The target was a DUF6916 domain-containing protein from an unclassified Sphingomonas, possibly a single domain of it. Its site centred on a short helix near the N-terminus, flanked by loops and strands.

Target sequence: MTEAHTVETFLPLVGTDFVVRGDGLEDVLRLESADPITRAPPEGHRAPFSLTFLGTRTDYMVANLIEITHPAMEPFPISLSAIGRTPQGAFRYEALYN

Starting nanobody: QVKLQESGGGLVQPGESLTLSCAVSVRLSDLSAMGWYRQAPGKQREMVASIIGGGKILYLDSVKGRFTVSRDNTKNTVKLQMNSLKPEDTAIYYCNAWRIENRRADQYWGQGTQVTVSS

All structures and outcomes here were computed, and none was measured. Numbering runs sequentially along each chain, not by an antibody scheme.

In the starting model, binder Tyr37, Met47, Ser50 and Ile52 gathered around target Pro12, with Tyr37 hydrogen-bonding to its backbone. From CDR3, Trp98 and Ile100 covered target Leu11, and Arg103 reached target Thr38. Binder Asp61 shared a backbone hydrogen bond with target Pro71.

Round 1 made the edit Trp98→Tyr in CDR3. The predicted interface was far less stable than that of the starting design. Tryptophan had hydrogen-bonded to the backbone of target Leu11 and lain against Leu11 and Val14, whereas the tyrosine variant could not be placed reliably. Tyrosine can also donate a hydrogen bond, but its smaller ring and differently positioned donor probably could not do both jobs.

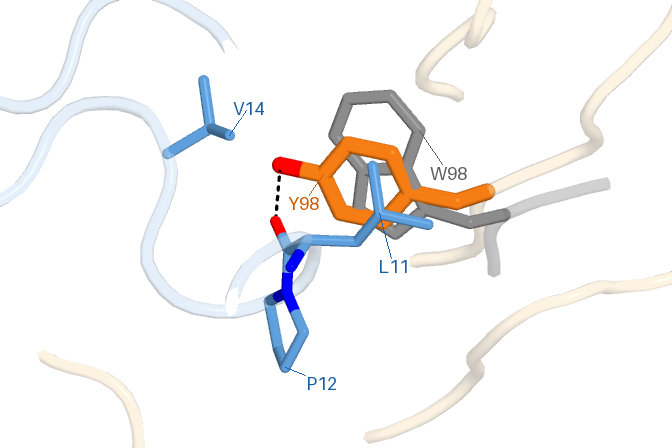
Trp98→Tyr, with the old side chain in gray, the new one in orange, and target Leu11, Pro12 and Val14 in blue. Dashes in these pictures mark polar contacts in a single prediction; the text goes by what most predictions agree on, which may be fewer bonds.

Round 2 evaluated Leu58→Ile in CDR2, and the computed call on binding was unfavorable. Leucine had only grazed target Thr9, Pro12 and Ala72, while isoleucine sat more firmly against Thr9 and Ala72. That closer contact did not explain the decline. Leucine was kept.

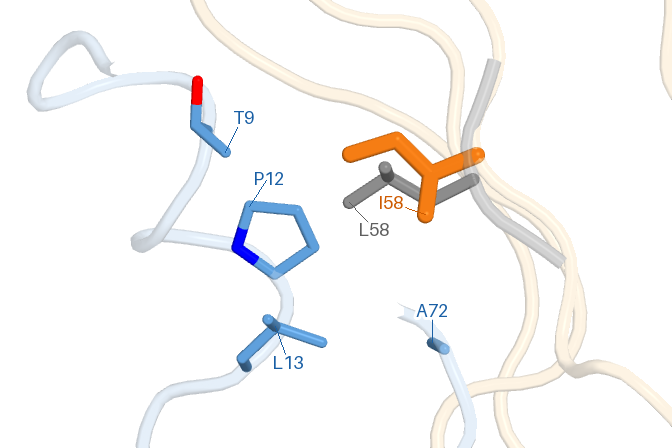
Leu58→Ile beside target Thr9, Pro12, Leu13 and Ala72.

Round 3 combined Gly53→Ser in CDR2 with Trp98→Tyr. The pair was predicted to be strongly unfavorable for binding. Glycine had made only glancing contact with target Glu8, and the variant found no dependable position on the target. Losing the tryptophan had been enough to cause this in round 1, so the serine offered no rescue, and its own effect remained unknown.

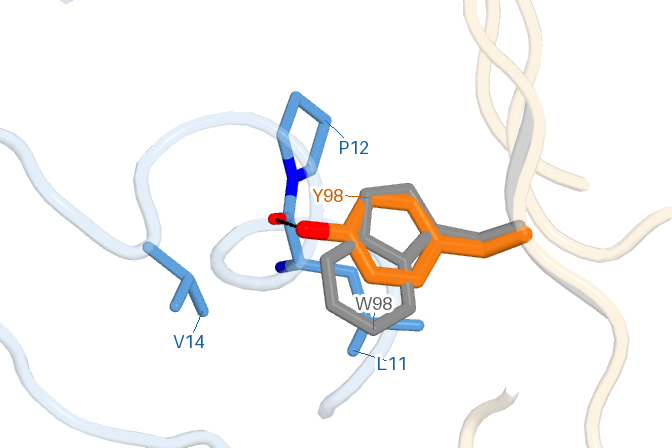
Trp98→Tyr in the double variant, with target Leu11, Pro12 and Val14.

Round 4 tried Ile100→Phe in CDR3. Modelled target engagement was reduced relative to the best design so far, still the starting sequence. Phenylalanine kept the isoleucine's contacts with target Leu11 and Pro36 and added Val7 and Glu8. The ring may have fitted less comfortably between the helix and Pro36 than a compact aliphatic group, although the contacts alone showed no cause.

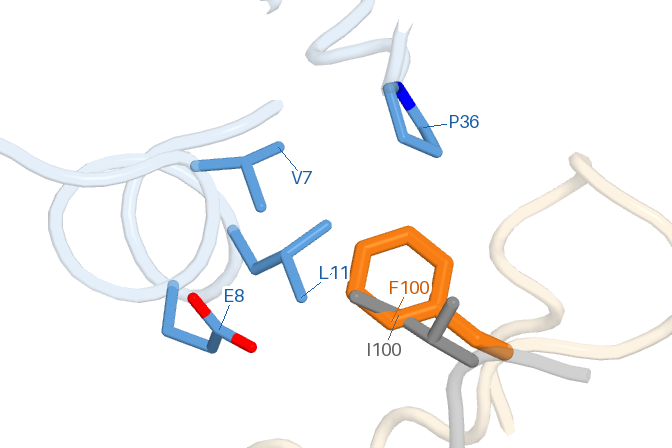
Ile100→Phe among target Val7, Glu8, Leu11 and Pro36.

Round 5 introduced Arg103→Tyr in CDR3. Predicted affinity improved over the best design so far. Arginine had rested against target Thr38 alone, while tyrosine lay against both Thr38 and Pro36. Aromatic faces pair well with proline rings, and a stiffer, uncharged side chain plausibly suited this patch better than a flexible, charged one. The edit was carried forward.

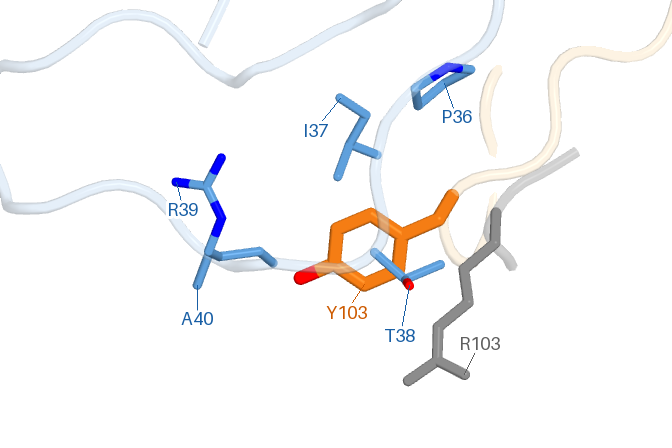
Arg103→Tyr along the target stretch from Pro36 to Ala40.

Round 6 applied Ser50→Thr, in CDR2, to the Tyr103 design. The modelled interface was less stable. Both side chains touched target Pro12. Elsewhere, binder Ala105 gained contact with target Leu11, while binder Gly53 lost the backbone hydrogen bond it had made to target Glu8 in the Tyr103 design. The extra methyl group may have nudged the binder out of its seat on the helix. Serine stayed.

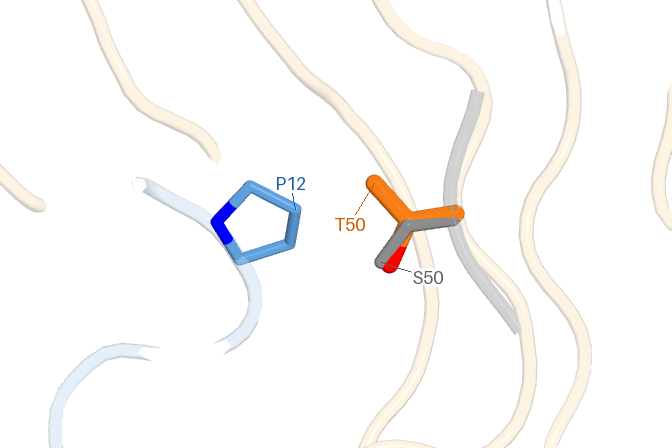
Ser50→Thr facing target Pro12.

Round 7 assessed Ser50→Tyr together with Ile100→His, and the prediction for binding was strongly unfavorable. Serine had met target Pro12 and isoleucine had bridged target Leu11 and Pro36, but the variant gave no trustworthy complex. Crowding at Pro12 and a polar ring on a nonpolar patch were both possible causes, which this round could not separate.

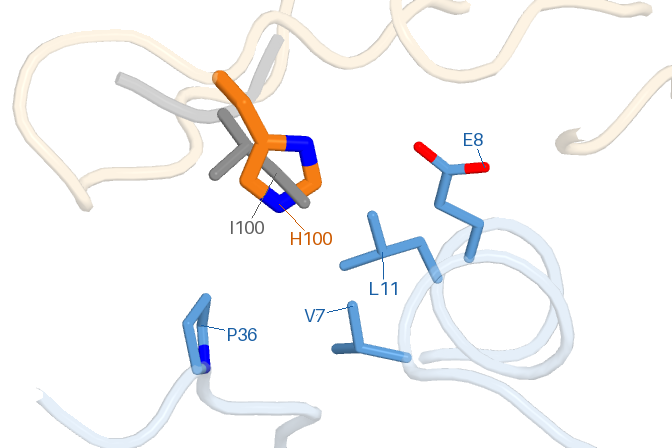
Ile100→His laid onto the earlier design's pose, with target Val7, Glu8, Leu11 and Pro36.

Round 8 made the edit Ser50→Met. It was computed to be highly unfavorable for binding. The nanobody took up a different orientation, with methionine against target Pro71 rather than Pro12. Together with the threonine result, this suggested that the space facing Pro12 had little room for anything larger than serine.

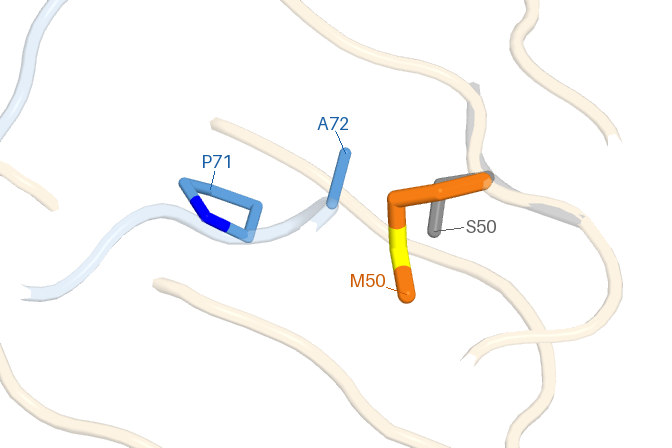
Ser50→Met near target Pro71 and Ala72, with the old binder laid onto the new pose.

Round 9 paired Ser50→Ala with Gly53→Lys, both in CDR2. Predicted engagement of the target improved relative to the best design so far. Alanine kept the contact with target Pro12, and binder Ala33 now joined it there. Lysine only brushed target Glu8, without the glycine's backbone hydrogen bond, and binder Ser32 also loosened its contact with Glu8.

A small nonpolar side chain may have suited the proline ring better than a hydroxyl did, and lysine may have offered some attraction to the acidic glutamate. Neither edit was tested alone, so neither could take the credit. Both were carried forward alongside Tyr103.

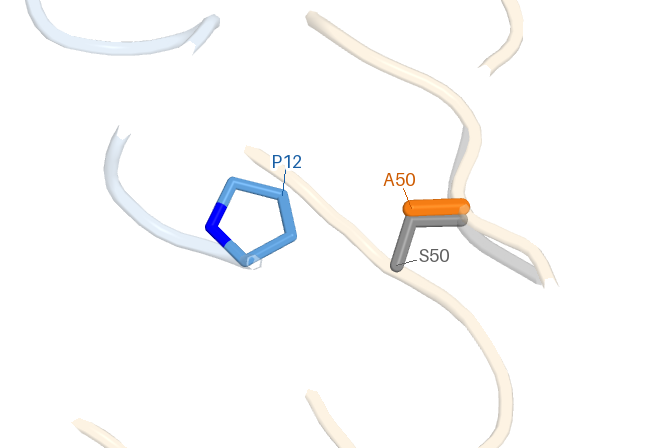
Ser50→Ala facing target Pro12.

Round 10 tried Ile52→Tyr in CDR2. Computed affinity fell far below that of the best design so far. Isoleucine had nestled against target Glu8, Thr9 and Pro12 on one face of the helix, and with tyrosine no reliable arrangement emerged. The long, rigid ring was probably too large for this close approach.

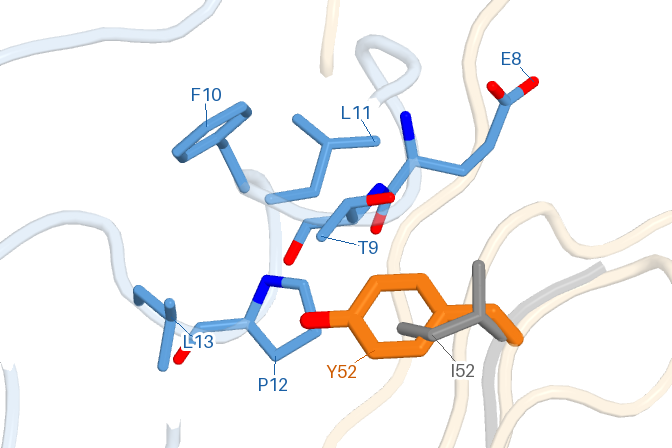
Ile52→Tyr laid onto the earlier design's pose, with target residues Glu8 through Leu13.

Round 11 combined Ala33→Phe in CDR1 with Leu58→Phe in CDR2. The resulting interface was expected to be far less stable. Alanine had touched target Pro12, and leucine by this stage leaned on target Leu13. The variant could not be positioned with any certainty. Either ring might have crowded the helix, with the larger increase in size at binder position 33, but their effects were not isolated.

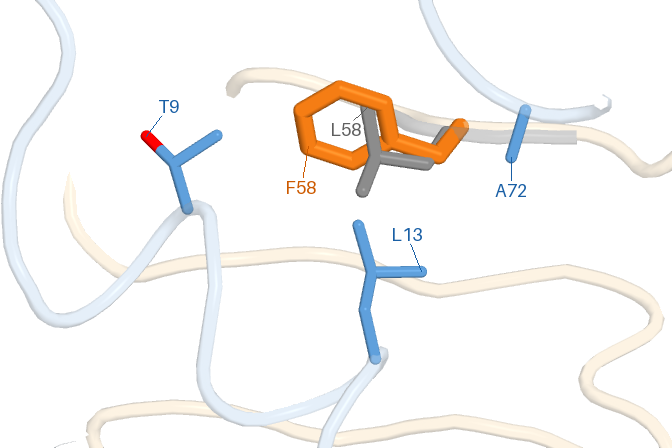
Leu58→Phe laid onto the earlier design's pose, with target Thr9, Leu13 and Ala72.

Round 12 evaluated Ser32→Trp in CDR1, and the call on predicted binding was strongly unfavorable. Serine had skimmed target Glu8 and Leu11. In a different binding orientation, tryptophan hydrogen-bonded to the backbone of target Asp17 and contacted Asp17, Phe18, Val19, His70 and Pro71. These new contacts apparently did not make up for giving up the earlier fit around the helix.

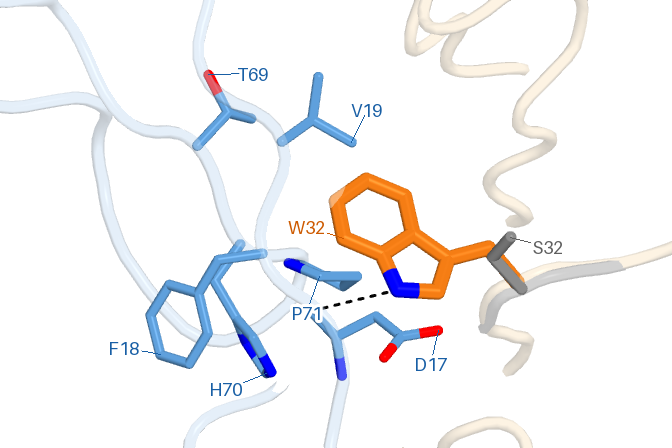
Ser32→Trp near target Asp17, Phe18, Val19, His70 and Pro71, with the old binder laid onto the new pose.

Round 13 joined Lys56→Pro in CDR2 with the reversion Tyr103→Arg. Together they were modelled as very unfavorable for binding. Lysine had lightly touched target Glu3, His5 and Thr9, and proline made no lasting contact. Tyrosine had spanned target Pro36, Ile37 and Thr38, of which arginine kept only Thr38. The backbone hydrogen bond between binder Asp61 and target Pro71 also disappeared. Round 5 implied that the reversion contributed, and proline may have added backbone strain.

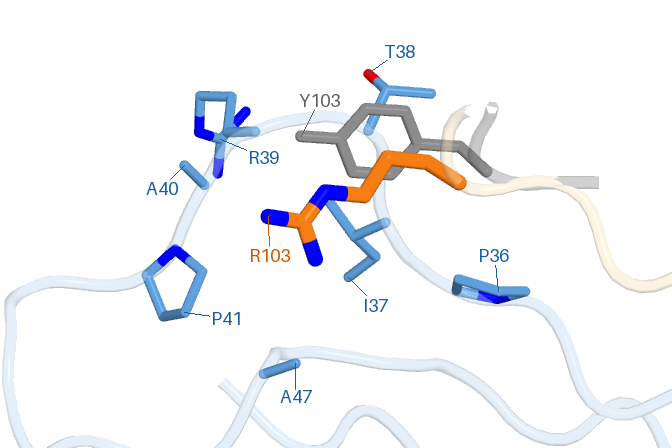
Tyr103→Arg with target Pro36 through Pro41 and Ala47.

Round 14 tested Lys56→His. Modelled engagement was comparable to that of the best design so far. The lysine's faint contacts with target Glu3, His5 and Thr9 vanished, and histidine formed no persistent ones in their place, which suggested that this side chain contributed little. With no gain, lysine was retained.

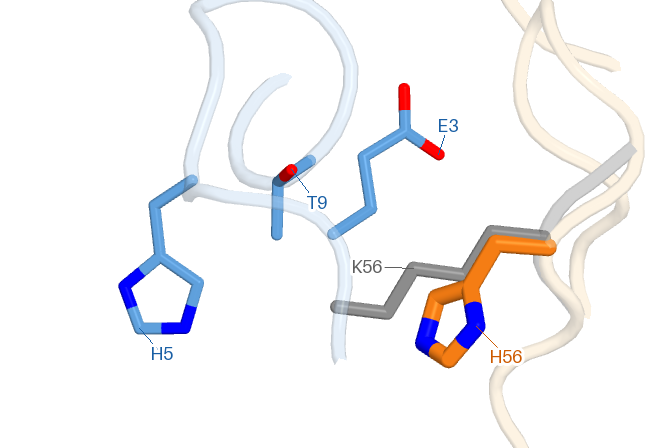
Lys56→His near target Glu3, His5 and Thr9.

Round 15 introduced Ile52→Trp. Predicted affinity declined steeply from the best design so far. The isoleucine's fit against target Glu8, Thr9 and Pro12 again gave way to an uncertain placement. Tryptophan is more hydrophobic than tyrosine yet behaved alike, pointing to size and shape as the likely problem.

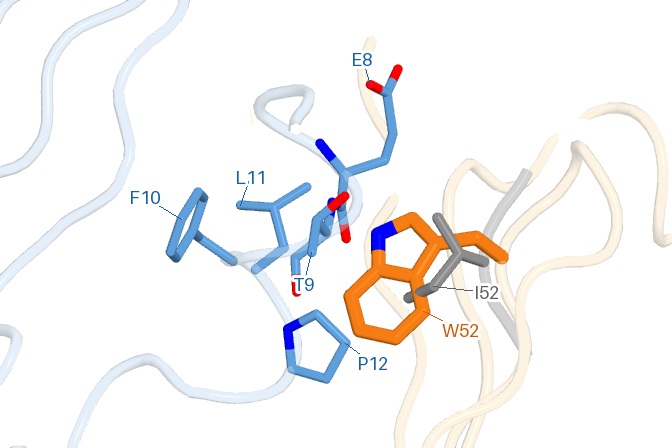
Ile52→Trp laid onto the earlier design's pose, with target residues Glu8 through Pro12.

Round 16 paired Gly54→Asp in CDR2 with Tyr103→Arg. The computed interface was less stable. Neither residue at binder position 54 held a consistent contact with the target. Arginine touched target Thr38 and hydrogen-bonded to its backbone, but gave up the tyrosine's contacts with Pro36 and Ile37. This fitted the preference for tyrosine seen in round 5, although an indirect effect of the aspartate could not be excluded.

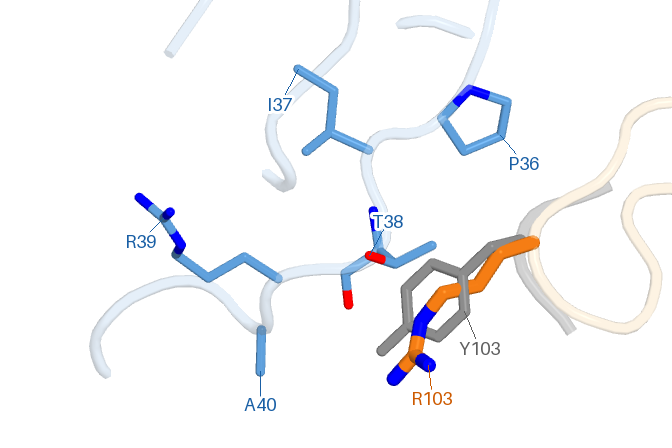
Tyr103→Arg along target Pro36 through Ala40.

The best design overall came from round 9 and carried Ser50→Ala, Gly53→Lys and Arg103→Tyr. It was predicted to bind far better than the starting nanobody, and its interface was modelled with confidence.

Final sequence: QVKLQESGGGLVQPGESLTLSCAVSVRLSDLSAMGWYRQAPGKQREMVAAIIKGGKILYLDSVKGRFTVSRDNTKNTVKLQMNSLKPEDTAIYYCNAWRIENYRADQYWGQGTQVTVSS

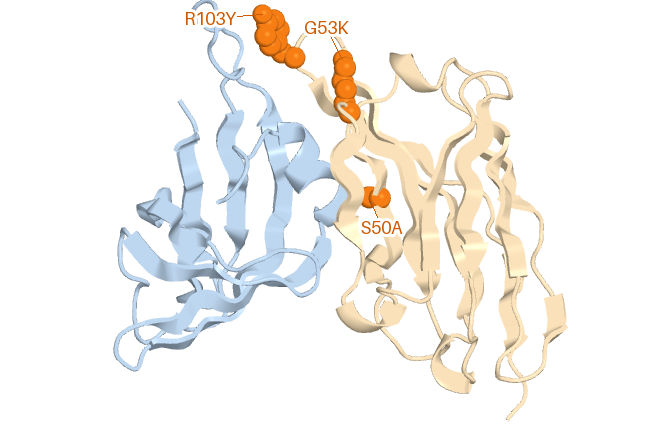
The whole final complex, with the target in pale blue, the binder in pale orange, and binder Ala50, Lys53 and Tyr103 as orange spheres.

Taken together, the predictions favored a close-fitting, mostly nonpolar cradle for the target helix. Around target Pro12, this meant small binder side chains at positions 33 and 50, isoleucine at 52, and Tyr37 supplying a hydrogen bond to the backbone. Binder Met47 and Leu58 covered target Leu13. At target Leu11, the preferred partners were binder Trp98, with its broad ring and hydrogen bond, and the aliphatic Ile100, joined by Ala105. On the flanks, binder Asp61 held target Pro71 through its backbone, and tyrosine at binder position 103 covered target Pro36 to Thr38, the only gain traced to a single edit. Framework residues Tyr37, Met47 and Asp61 were never varied, so their roles rested on modelled contacts alone.

The predictions disfavored enlarging binder positions 50 and 52, placing tryptophan at 32, phenylalanine at 100 or isoleucine at 58, exchanging Trp98 for tyrosine, and returning to arginine at 103. Extra contacts were a poor guide by themselves: a new aromatic ring helped beside the Pro36 to Thr38 stretch of the target, while every design that added one around the helix fared worse.